# Mutating a minibinder against a DUF6884 domain-containing protein

The target was a DUF6884 domain-containing protein.

Target sequence: MSTTQREVGLVSCVKSKHDEPTVPKDLYTSTYFAKMRAYAEQEHDDWWILSAKHGLLAPDGPPIAPYDETLSGARKARKREWADRVVDDLDDAGLLAEDVRLVVYAGRDYYEELLPLLSETPVAAVEIPTEGLQIGKTLAWYTDRIDV

Starting binder sequence: EEPSAFPLEDLDLEGFDDMIKQYKNAEEFIKEMKEMLKDMGDFTDEEFAQMIAALRAYAEKKFSEQ

Here is the predicted structure of the unmutated complex.
């Protein structure tokens, strides 16, 4: 039996990056990003990057330059403008469909303005597995599920 | 309540208990935490050092109780 639903992971970018143009999935050098990527690749049909600079970013797309833009500590208006762009990008990519389940791997600065907007779309579900977890519990969540 | 951009006061040391159990000593735990935590928040170098110092003290205490 084939499922009619597509699970799509959305993985937030991080600050630590290679210092030259790099394919998006390989641009981010932190162990934290590596764990989010590894879990999303393990669990889902597709995954995309939530980039502070580029919005929705294909992980296998053309090389992109390192950048300093971040949502960490950003004002609400900046986060909302970014979230509006991400929703538009998801729509353009065909990911706001009734057969799509979105699974978001991100901290509060990336998901807090995005989640309300996604809740107004026709997607089958929006899940944020580490929602509300403090930093140590977030790390344990990934480590417990990747090291099987 | 939304965590601040300075999560040092929001740092739940007990929240690391499950991670601590996965390492054989405090040194190995802190080595990994430095690499993972540097990208999870908007820390100055000083704030990061203070967070790591608090975690090290906590982990050393937890490992001494085993």
């Amino acid at each position: 039996m084939s499922t009619t639903q597509r699970e799509v992971g959305l993985v937030s970018c991080v600050k630590s990056k290679h210092d030259e143009p790099t394919v998006p999935k390989d641009l981010y050098t932190s162990t934290y990003f590596a764990k989010m990527r590894a879990y999303a690749e393990q669990e889902h049909d597709d995954w995309w990057i939530l980039s502070a600079k580029h919005g929705l970013l294909a992980p296998d797309g053309p090389p992109i330059a390192p950048y300093d833009e971040t949502l960490s500590g950003a004002r609400k208006a900046r986060k909302r403008e970014w979230a509006d762009r991400v929703v538009d990008d998801l729509d353009d990519a065909g990911l706001l469909a009734e057969d799509v389940r979105l699974v978001v791997y991100a901290g509060r600065d990336y998901y807090e303005e995005l989640l309300p907007l996604l809740s107004e779309t026709p997607v089958a579900a929006v899940e944020i597995p580490t929602e509300g977890l403090q930093i140590g519990k977030t790390l344990a969540w990934y480590t417990d599920r990747i090291d099987v | 309540e939304e965590p601040s951009a300075f999560p040092l006061e929001d740092l739940d040391l007990e929240g690391f208990d499950d991670m601590i159990k996965q390492y054989k000593n405090a040194e190995e735990f802190i080595k990994e935490m430095k690499e993972m935590l540097k990208d999870m928040g908007d820390f100055t170098d000083e704030e990061f050092a203070q967070m790591i110092a608090a975690l090290r003290a906590y982990a050393e205490k937890k490992f001494s109780e085993q």

All structures and changes in binding described here were computed, and none was measured in the laboratory.

## Helix 3 and the N-terminal segment

Carrying E32Y and M36E, the first mutant was predicted to attach more firmly than the starting binder. Both positions lay in binder helix 3. M36 had packed against target T31, K35 and L139, whereas E36 kept the L139 contact and formed a salt bridge with K35. Binder E32 had only grazed target T31, and the new tyrosine made no lasting contact. Pairing an acid with the target's lysine was the likelier source of the gain, although neither mutation was tested alone. This mutant became the parent sequence.

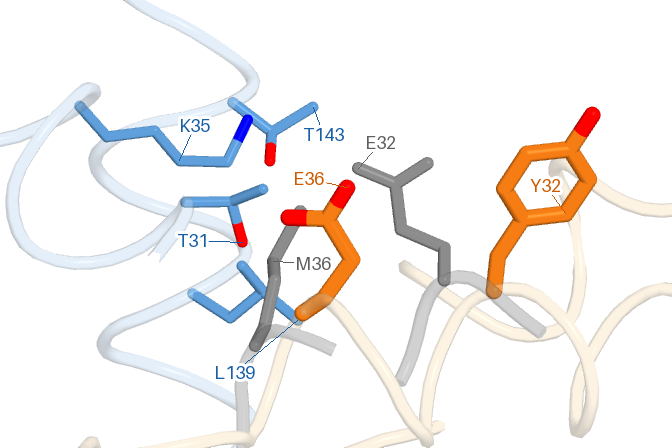
M36E and E32Y near target T31, K35, L139 and T143, with old side chains gray, new ones orange and target residues blue. Each close-up shows one of several predicted models, with close polar atoms joined by dashes; the discussion ignores those that don't recur across predictions.

Per the model, S4R with A57E probably lowered affinity. In the binder's N-terminal loop, S4 had rested against target G73, a contact that the much longer arginine did not keep. Position 57, in helix 4, stayed clear of the target as either residue. The small serine may have fitted better beside the glycine, and the parent sequence was retained.

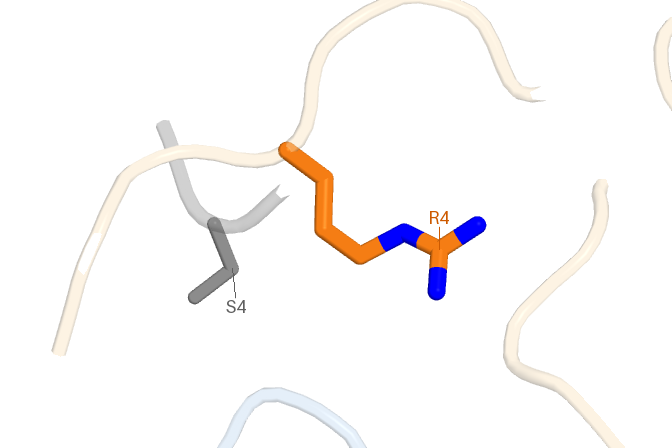
S4R, with the old binder laid onto the new pose and no target residue close enough to draw.

P7I, D10Q and D12G together made a tighter predicted binder than the parent sequence. Position 7, in helix 1, touched the target neither before nor after. D10 had just reached target Q134, but Q10 formed a backbone-to-backbone hydrogen bond with target I135. The loop residue D12 had packed on Q134, while G12 only brushed Q134 and G136.

Nearby, binder E9 gained a backbone hydrogen bond to Q134, and L11 both packed and bonded with I135, which lost its contacts with binder F16 and L37. Removing a proline and adding a flexible glycine may have let this stretch of main chain settle against the target. All three mutations were carried forward.

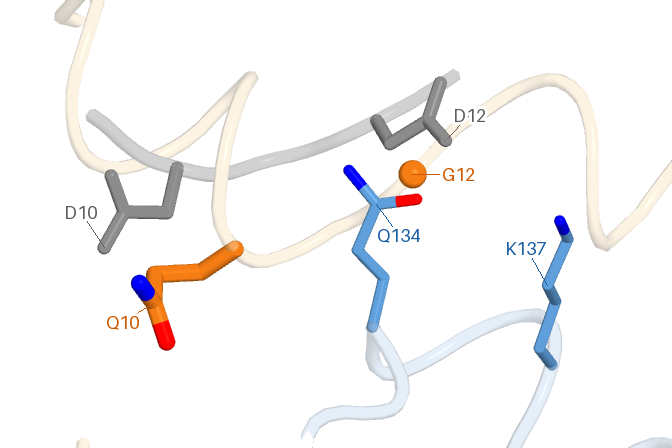
D12G and D10Q beside target Q134 and K137.

## The loop after helix 3 and outlying positions

E14D, F16Y and D39T left the predicted hold on the target far looser, and the mutant could not be placed with confidence. In the parent sequence, E14 and F16 of helix 2 had respectively grazed target Q134 and packed on G136. The loop residue D39 had nestled against target V14, K15, S16 and S30, hydrogen bonding to both serines. Threonine lacks the charge and reach of aspartate, so losing that network was a plausible cause, but without a reliable pose the blame could not be assigned.

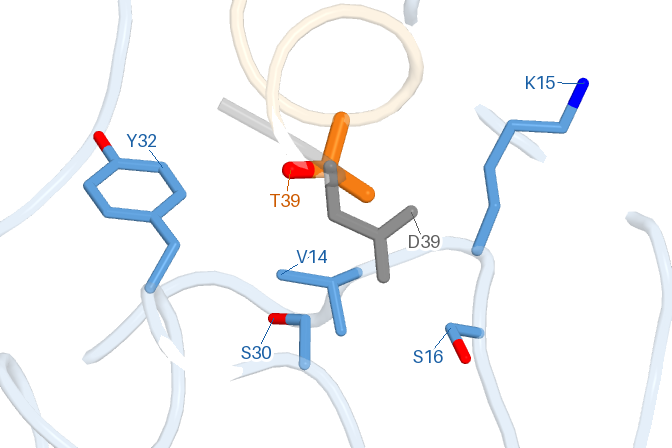
D39T with target V14, K15, S16, S30 and Y32.

For P3F with K61R, the prediction was enhanced binding. Neither position, one in the N-terminal loop and one in helix 4, made a steady target contact before or after, and binder L11 lost its backbone bond to target I135. The contacts therefore did not explain the gain. This mutant became the parent sequence.

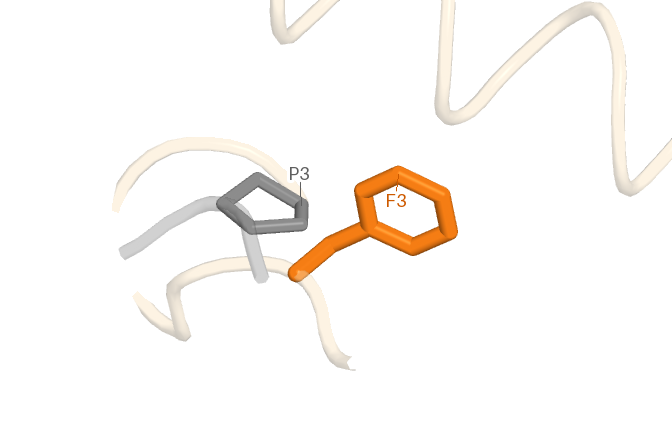
P3F, with no target residue close enough to draw.

With E2S and K31A present, the binder's hold was expected to loosen greatly. Both sites, in the N-terminal loop and helix 3, stayed off the target. Elsewhere, binder F16 and L37 regained target I135, but M19 lost target A140 and D39 lost its hydrogen bond to target S30. Any effect was presumably indirect, and the mutations were dropped.

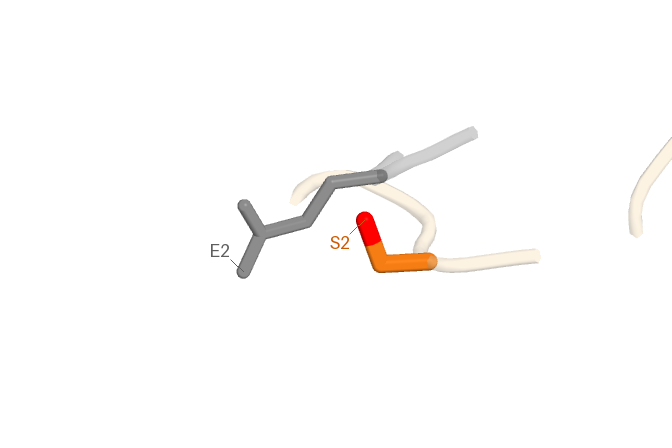
E2S, with no target residue within drawing range.

Carrying E1R, Y23F and K31A, the binder was predicted to attach less firmly. The loop positions 1 and 23 lay away from the target, as did position 31. Despite new hydrogen bonds from helix 3 to target T31 and K35, the same contacts with target A140 and S30 disappeared. K31A was common to both of these mutants and so came under suspicion, though it was never isolated. The parent sequence stood.

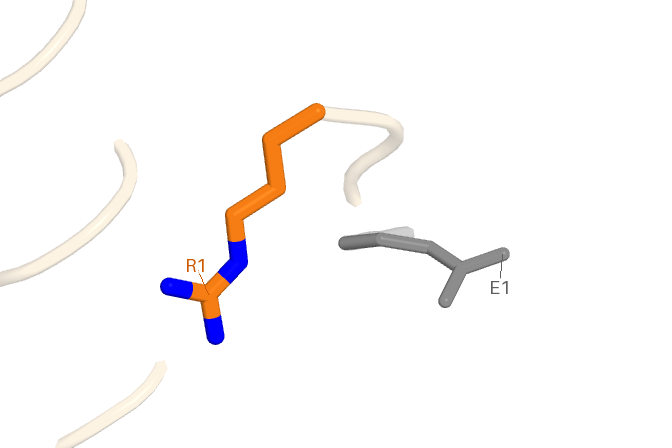
E1R, with no target residue near enough to show.

## Around target Q134 and I135

According to the model, F43M with M51F probably lowered affinity sharply. Binder F43, in the loop, and M51, in helix 4, both packed on target I135, as did their replacements. However, the backbone bonds from binder Q10 to target I135 and from L11 to target G136 were lost. Exchanging a rigid ring and a flexible chain preserved hydrophobicity but may have changed the shape around I135 enough to displace helix 1. The exchange was not kept.

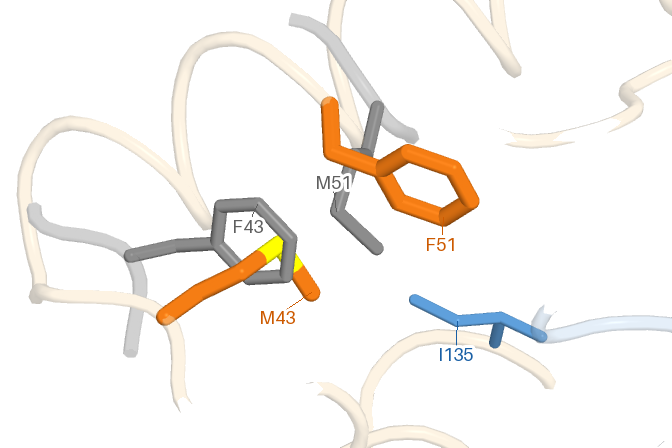
F43M and M51F around target I135.

E9D, D45K and A54V likely made the binder much looser than the parent sequence. D9 retained the backbone bond to target Q134, and positions 45 and 54 in helix 4 remained out of contact. Binder E14 gained a salt bridge with target K137, while M19 lost target A140 and M33 lost target L139. The new charge pair apparently did not make up for reduced hydrophobic packing, and the mutant was set aside.

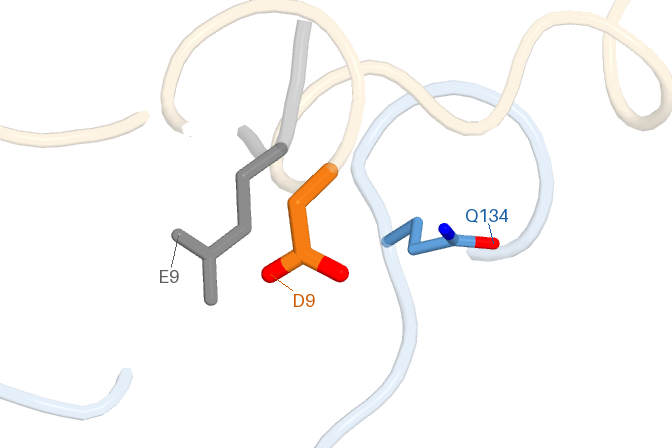
E9D beside target Q134.

L11Y and E14D left the modelled hold far looser. Y11 kept the backbone bond to target G136 and added packing on I135, and D14 turned a glancing contact with target K137 into a salt bridge. Yet binder Q10 moved its backbone bond from I135 to Q134, and M19 came away from target L139 and A140. These local gains seemed to come at the cost of the wider fit, and neither mutation was retained.

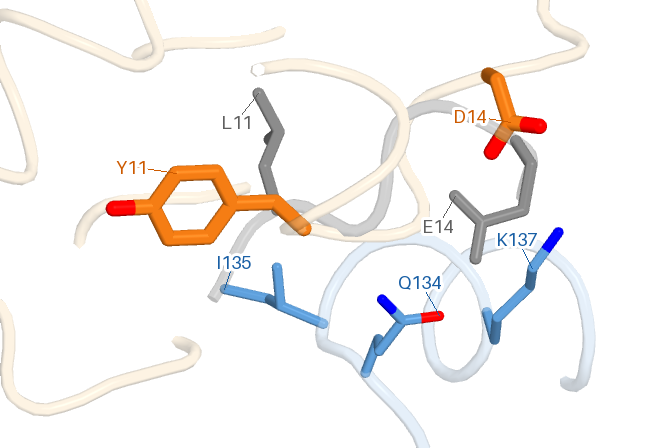
L11Y and E14D with target Q134, I135 and K137.

## The contacts near target K35 and L139

For L8K with E36M, the prediction was greatly reduced binding. L8, in helix 1, had lightly touched target Q134, whereas K8 made no steady contact. The restored methionine packed on target T31 and L139 but could not form the salt bridge with K35. Binder M19 also lost target A140, and M33 lost L139. The parent sequence was kept.

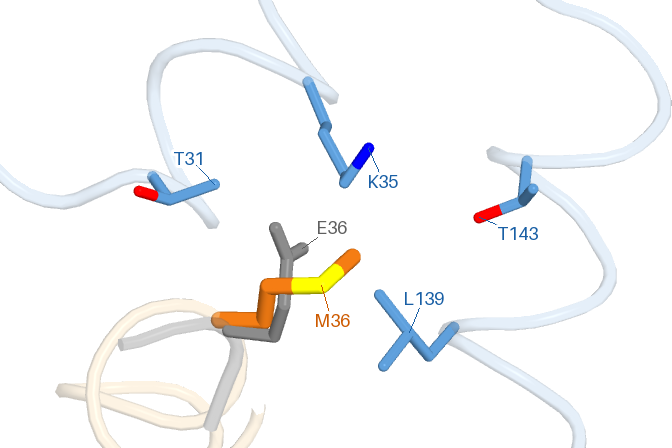
E36M with target T31, K35, L139 and T143.

With E9K and E36M present, the hold was again expected to loosen greatly. K9 preserved the backbone bond to target Q134, and M36 spread across target T31, Y32, K35 and L139. Broader packing without the salt bridge thus fared poorly with a different partner mutation, which supported a preference for glutamate at position 36 without proving it. This mutant was also dropped.

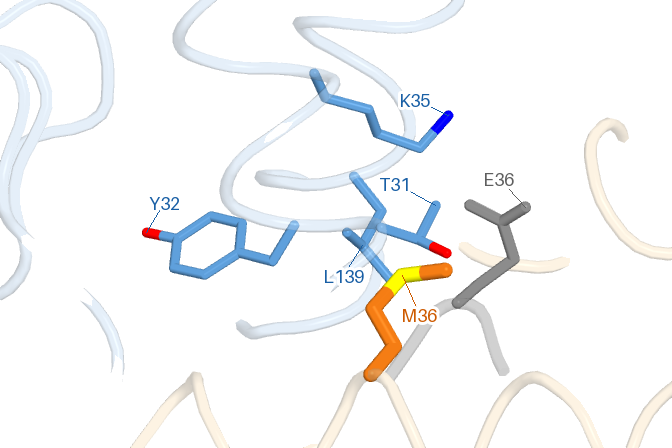
E36M among target T31, Y32, K35 and L139.

Carrying Q10F and M19F, the binder was predicted to attach far less firmly. F10 kept the backbone bond to target I135 and also packed against it. In helix 2, M19 had lain on target L139 and A140, but F19 lay on K35 and L139, the very residues with which binder E36 now lost contact. The ring may have crowded out the glutamate. Binder D18 also approached the like-charged target D144. Neither mutation was carried forward.

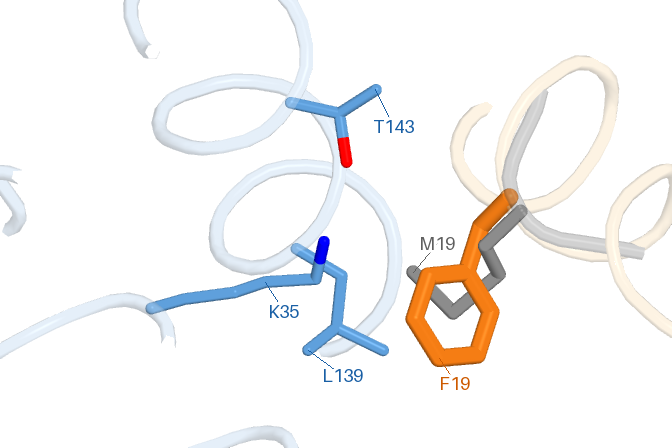
M19F near target K35, L139 and T143, with the old binder laid onto the new pose.

In the model, E9Y, E14H and D42H probably caused a large loss of affinity. Y9 kept the backbone bond to target Q134, H14 gave up light contacts with Q134 and K137, and the loop residue H42 extended its packing from target S72 to G73. Removing three acids coincided with loss of the salt bridge between binder E36 and target K35, and with poorer packing by binder M19 and M33, suggesting a shifted pose. The parent sequence remained.

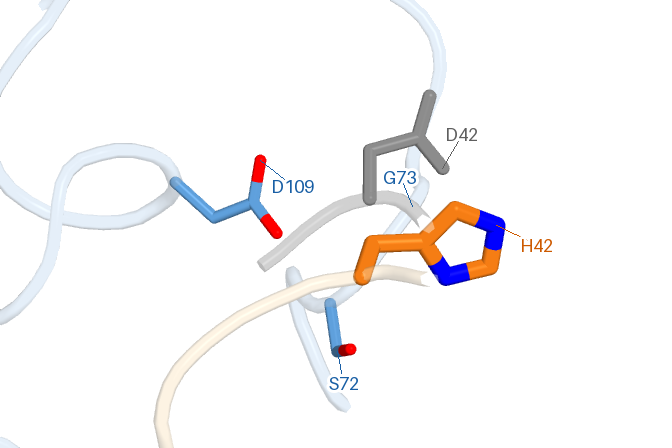
D42H near target S72, G73 and D109, with the old binder superposed on the new pose.

L11H and E36S likely made a much looser binder. H11 retained the backbone bond to target G136. S36 still touched target L139 but, being short and neutral, formed no salt bridge with K35. As in the L11Y mutant, binder Q10 lost its bond to target I135 and M19 left L139 and A140, hinting that leucine at position 11 helped to position both. The mutations were discarded.

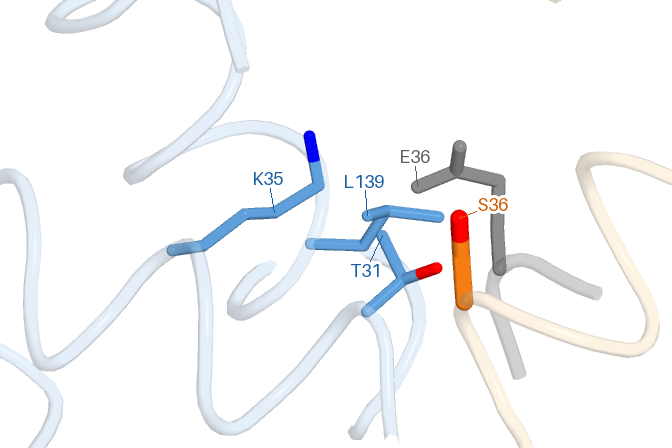
E36S with target T31, K35 and L139.

E9F and K38E left the computed hold far looser. F9 preserved the backbone bond to target Q134. The loop residue K38 had skimmed target S16, S30 and Y32, whereas E38 made a backbone hydrogen bond to target K15. Binder M33 lost target L139, but these modest changes did not readily explain so large a decline. The parent sequence was retained.

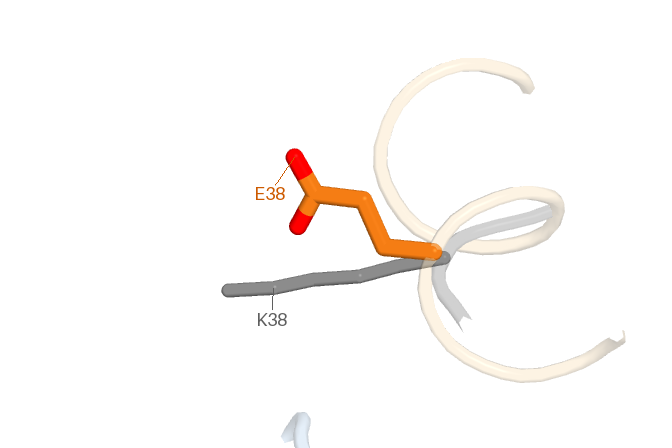
K38E, with the old binder laid onto the new pose and no target residue close enough to draw.

For E36D, F43L and M51I, the prediction was greatly reduced binding. D36 kept the negative charge but hydrogen bonded to target T31 and Y32 instead of engaging K35 and L139, perhaps because it was too short. L43 lost target I135, and I51 scarcely reached it. Binder Q10 also lost its backbone bond there. Three chemically conservative mutations had together disturbed two parts of the interface, and they were not kept.

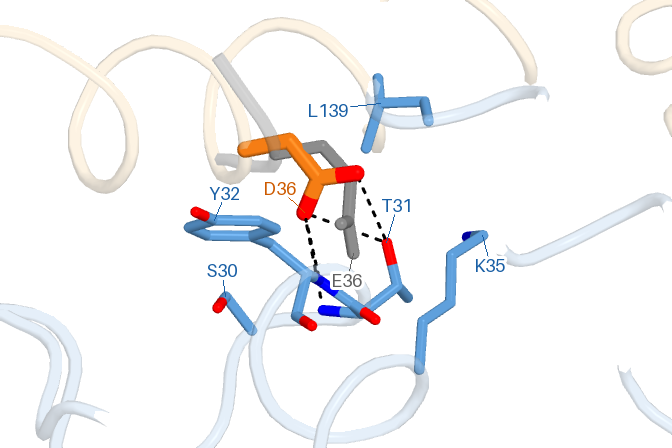
E36D among target S30, T31, Y32, K35 and L139, with the old binder superposed on the new pose.

## The interface as a whole

The best design carried P3F, P7I, D10Q, D12G, E32Y, M36E and K61R. It was predicted to bind far better than the starting binder, with a confidently modelled interface.

Final binder sequence: EEFSAFILEQLGLEGFDDMIKQYKNAEEFIKYMKEELKDMGDFTDEEFAQMIAALRAYAERKFSEQ

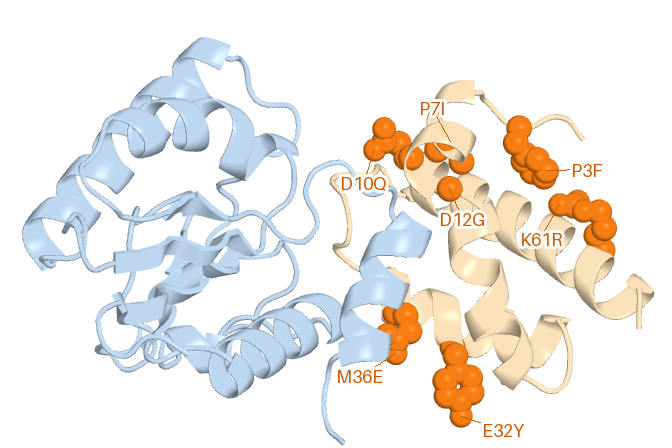
The final complex, with the target pale blue, the binder pale orange and side chains that differ from the start as orange spheres.

Because mutations always came in groups, the preferences at single positions were inferences. The predictions favored a binder whose main chain at positions 9 to 11 bonded to target Q134, I135 and G136, with leucine at 11 and glycine at 12. They favored hydrophobic side chains of matching shape around this target segment: F16 on G136, F43 and M51 on I135, M19 on L139 and A140, M33 on L139, and M40 against target Y32, I135, T138 and L139. Among polar contacts, they favored a glutamate at binder position 36, long enough to reach target K35, and an aspartate at 39 to hydrogen bond with target S16 and S30. Binder D42 rested on target S72.

The predictions disfavored mutants that shortened or neutralized E36, put rings at binder positions 11 or 19, reshaped the F43 and M51 pair, or replaced E9, even though its backbone bond survived. A salt bridge to target K137 never rescued a mutant. Most of the weaker mutants had lost the contact between binder M19 and target A140, so the predictions favored preserving the existing fit over adding a contact at its edge.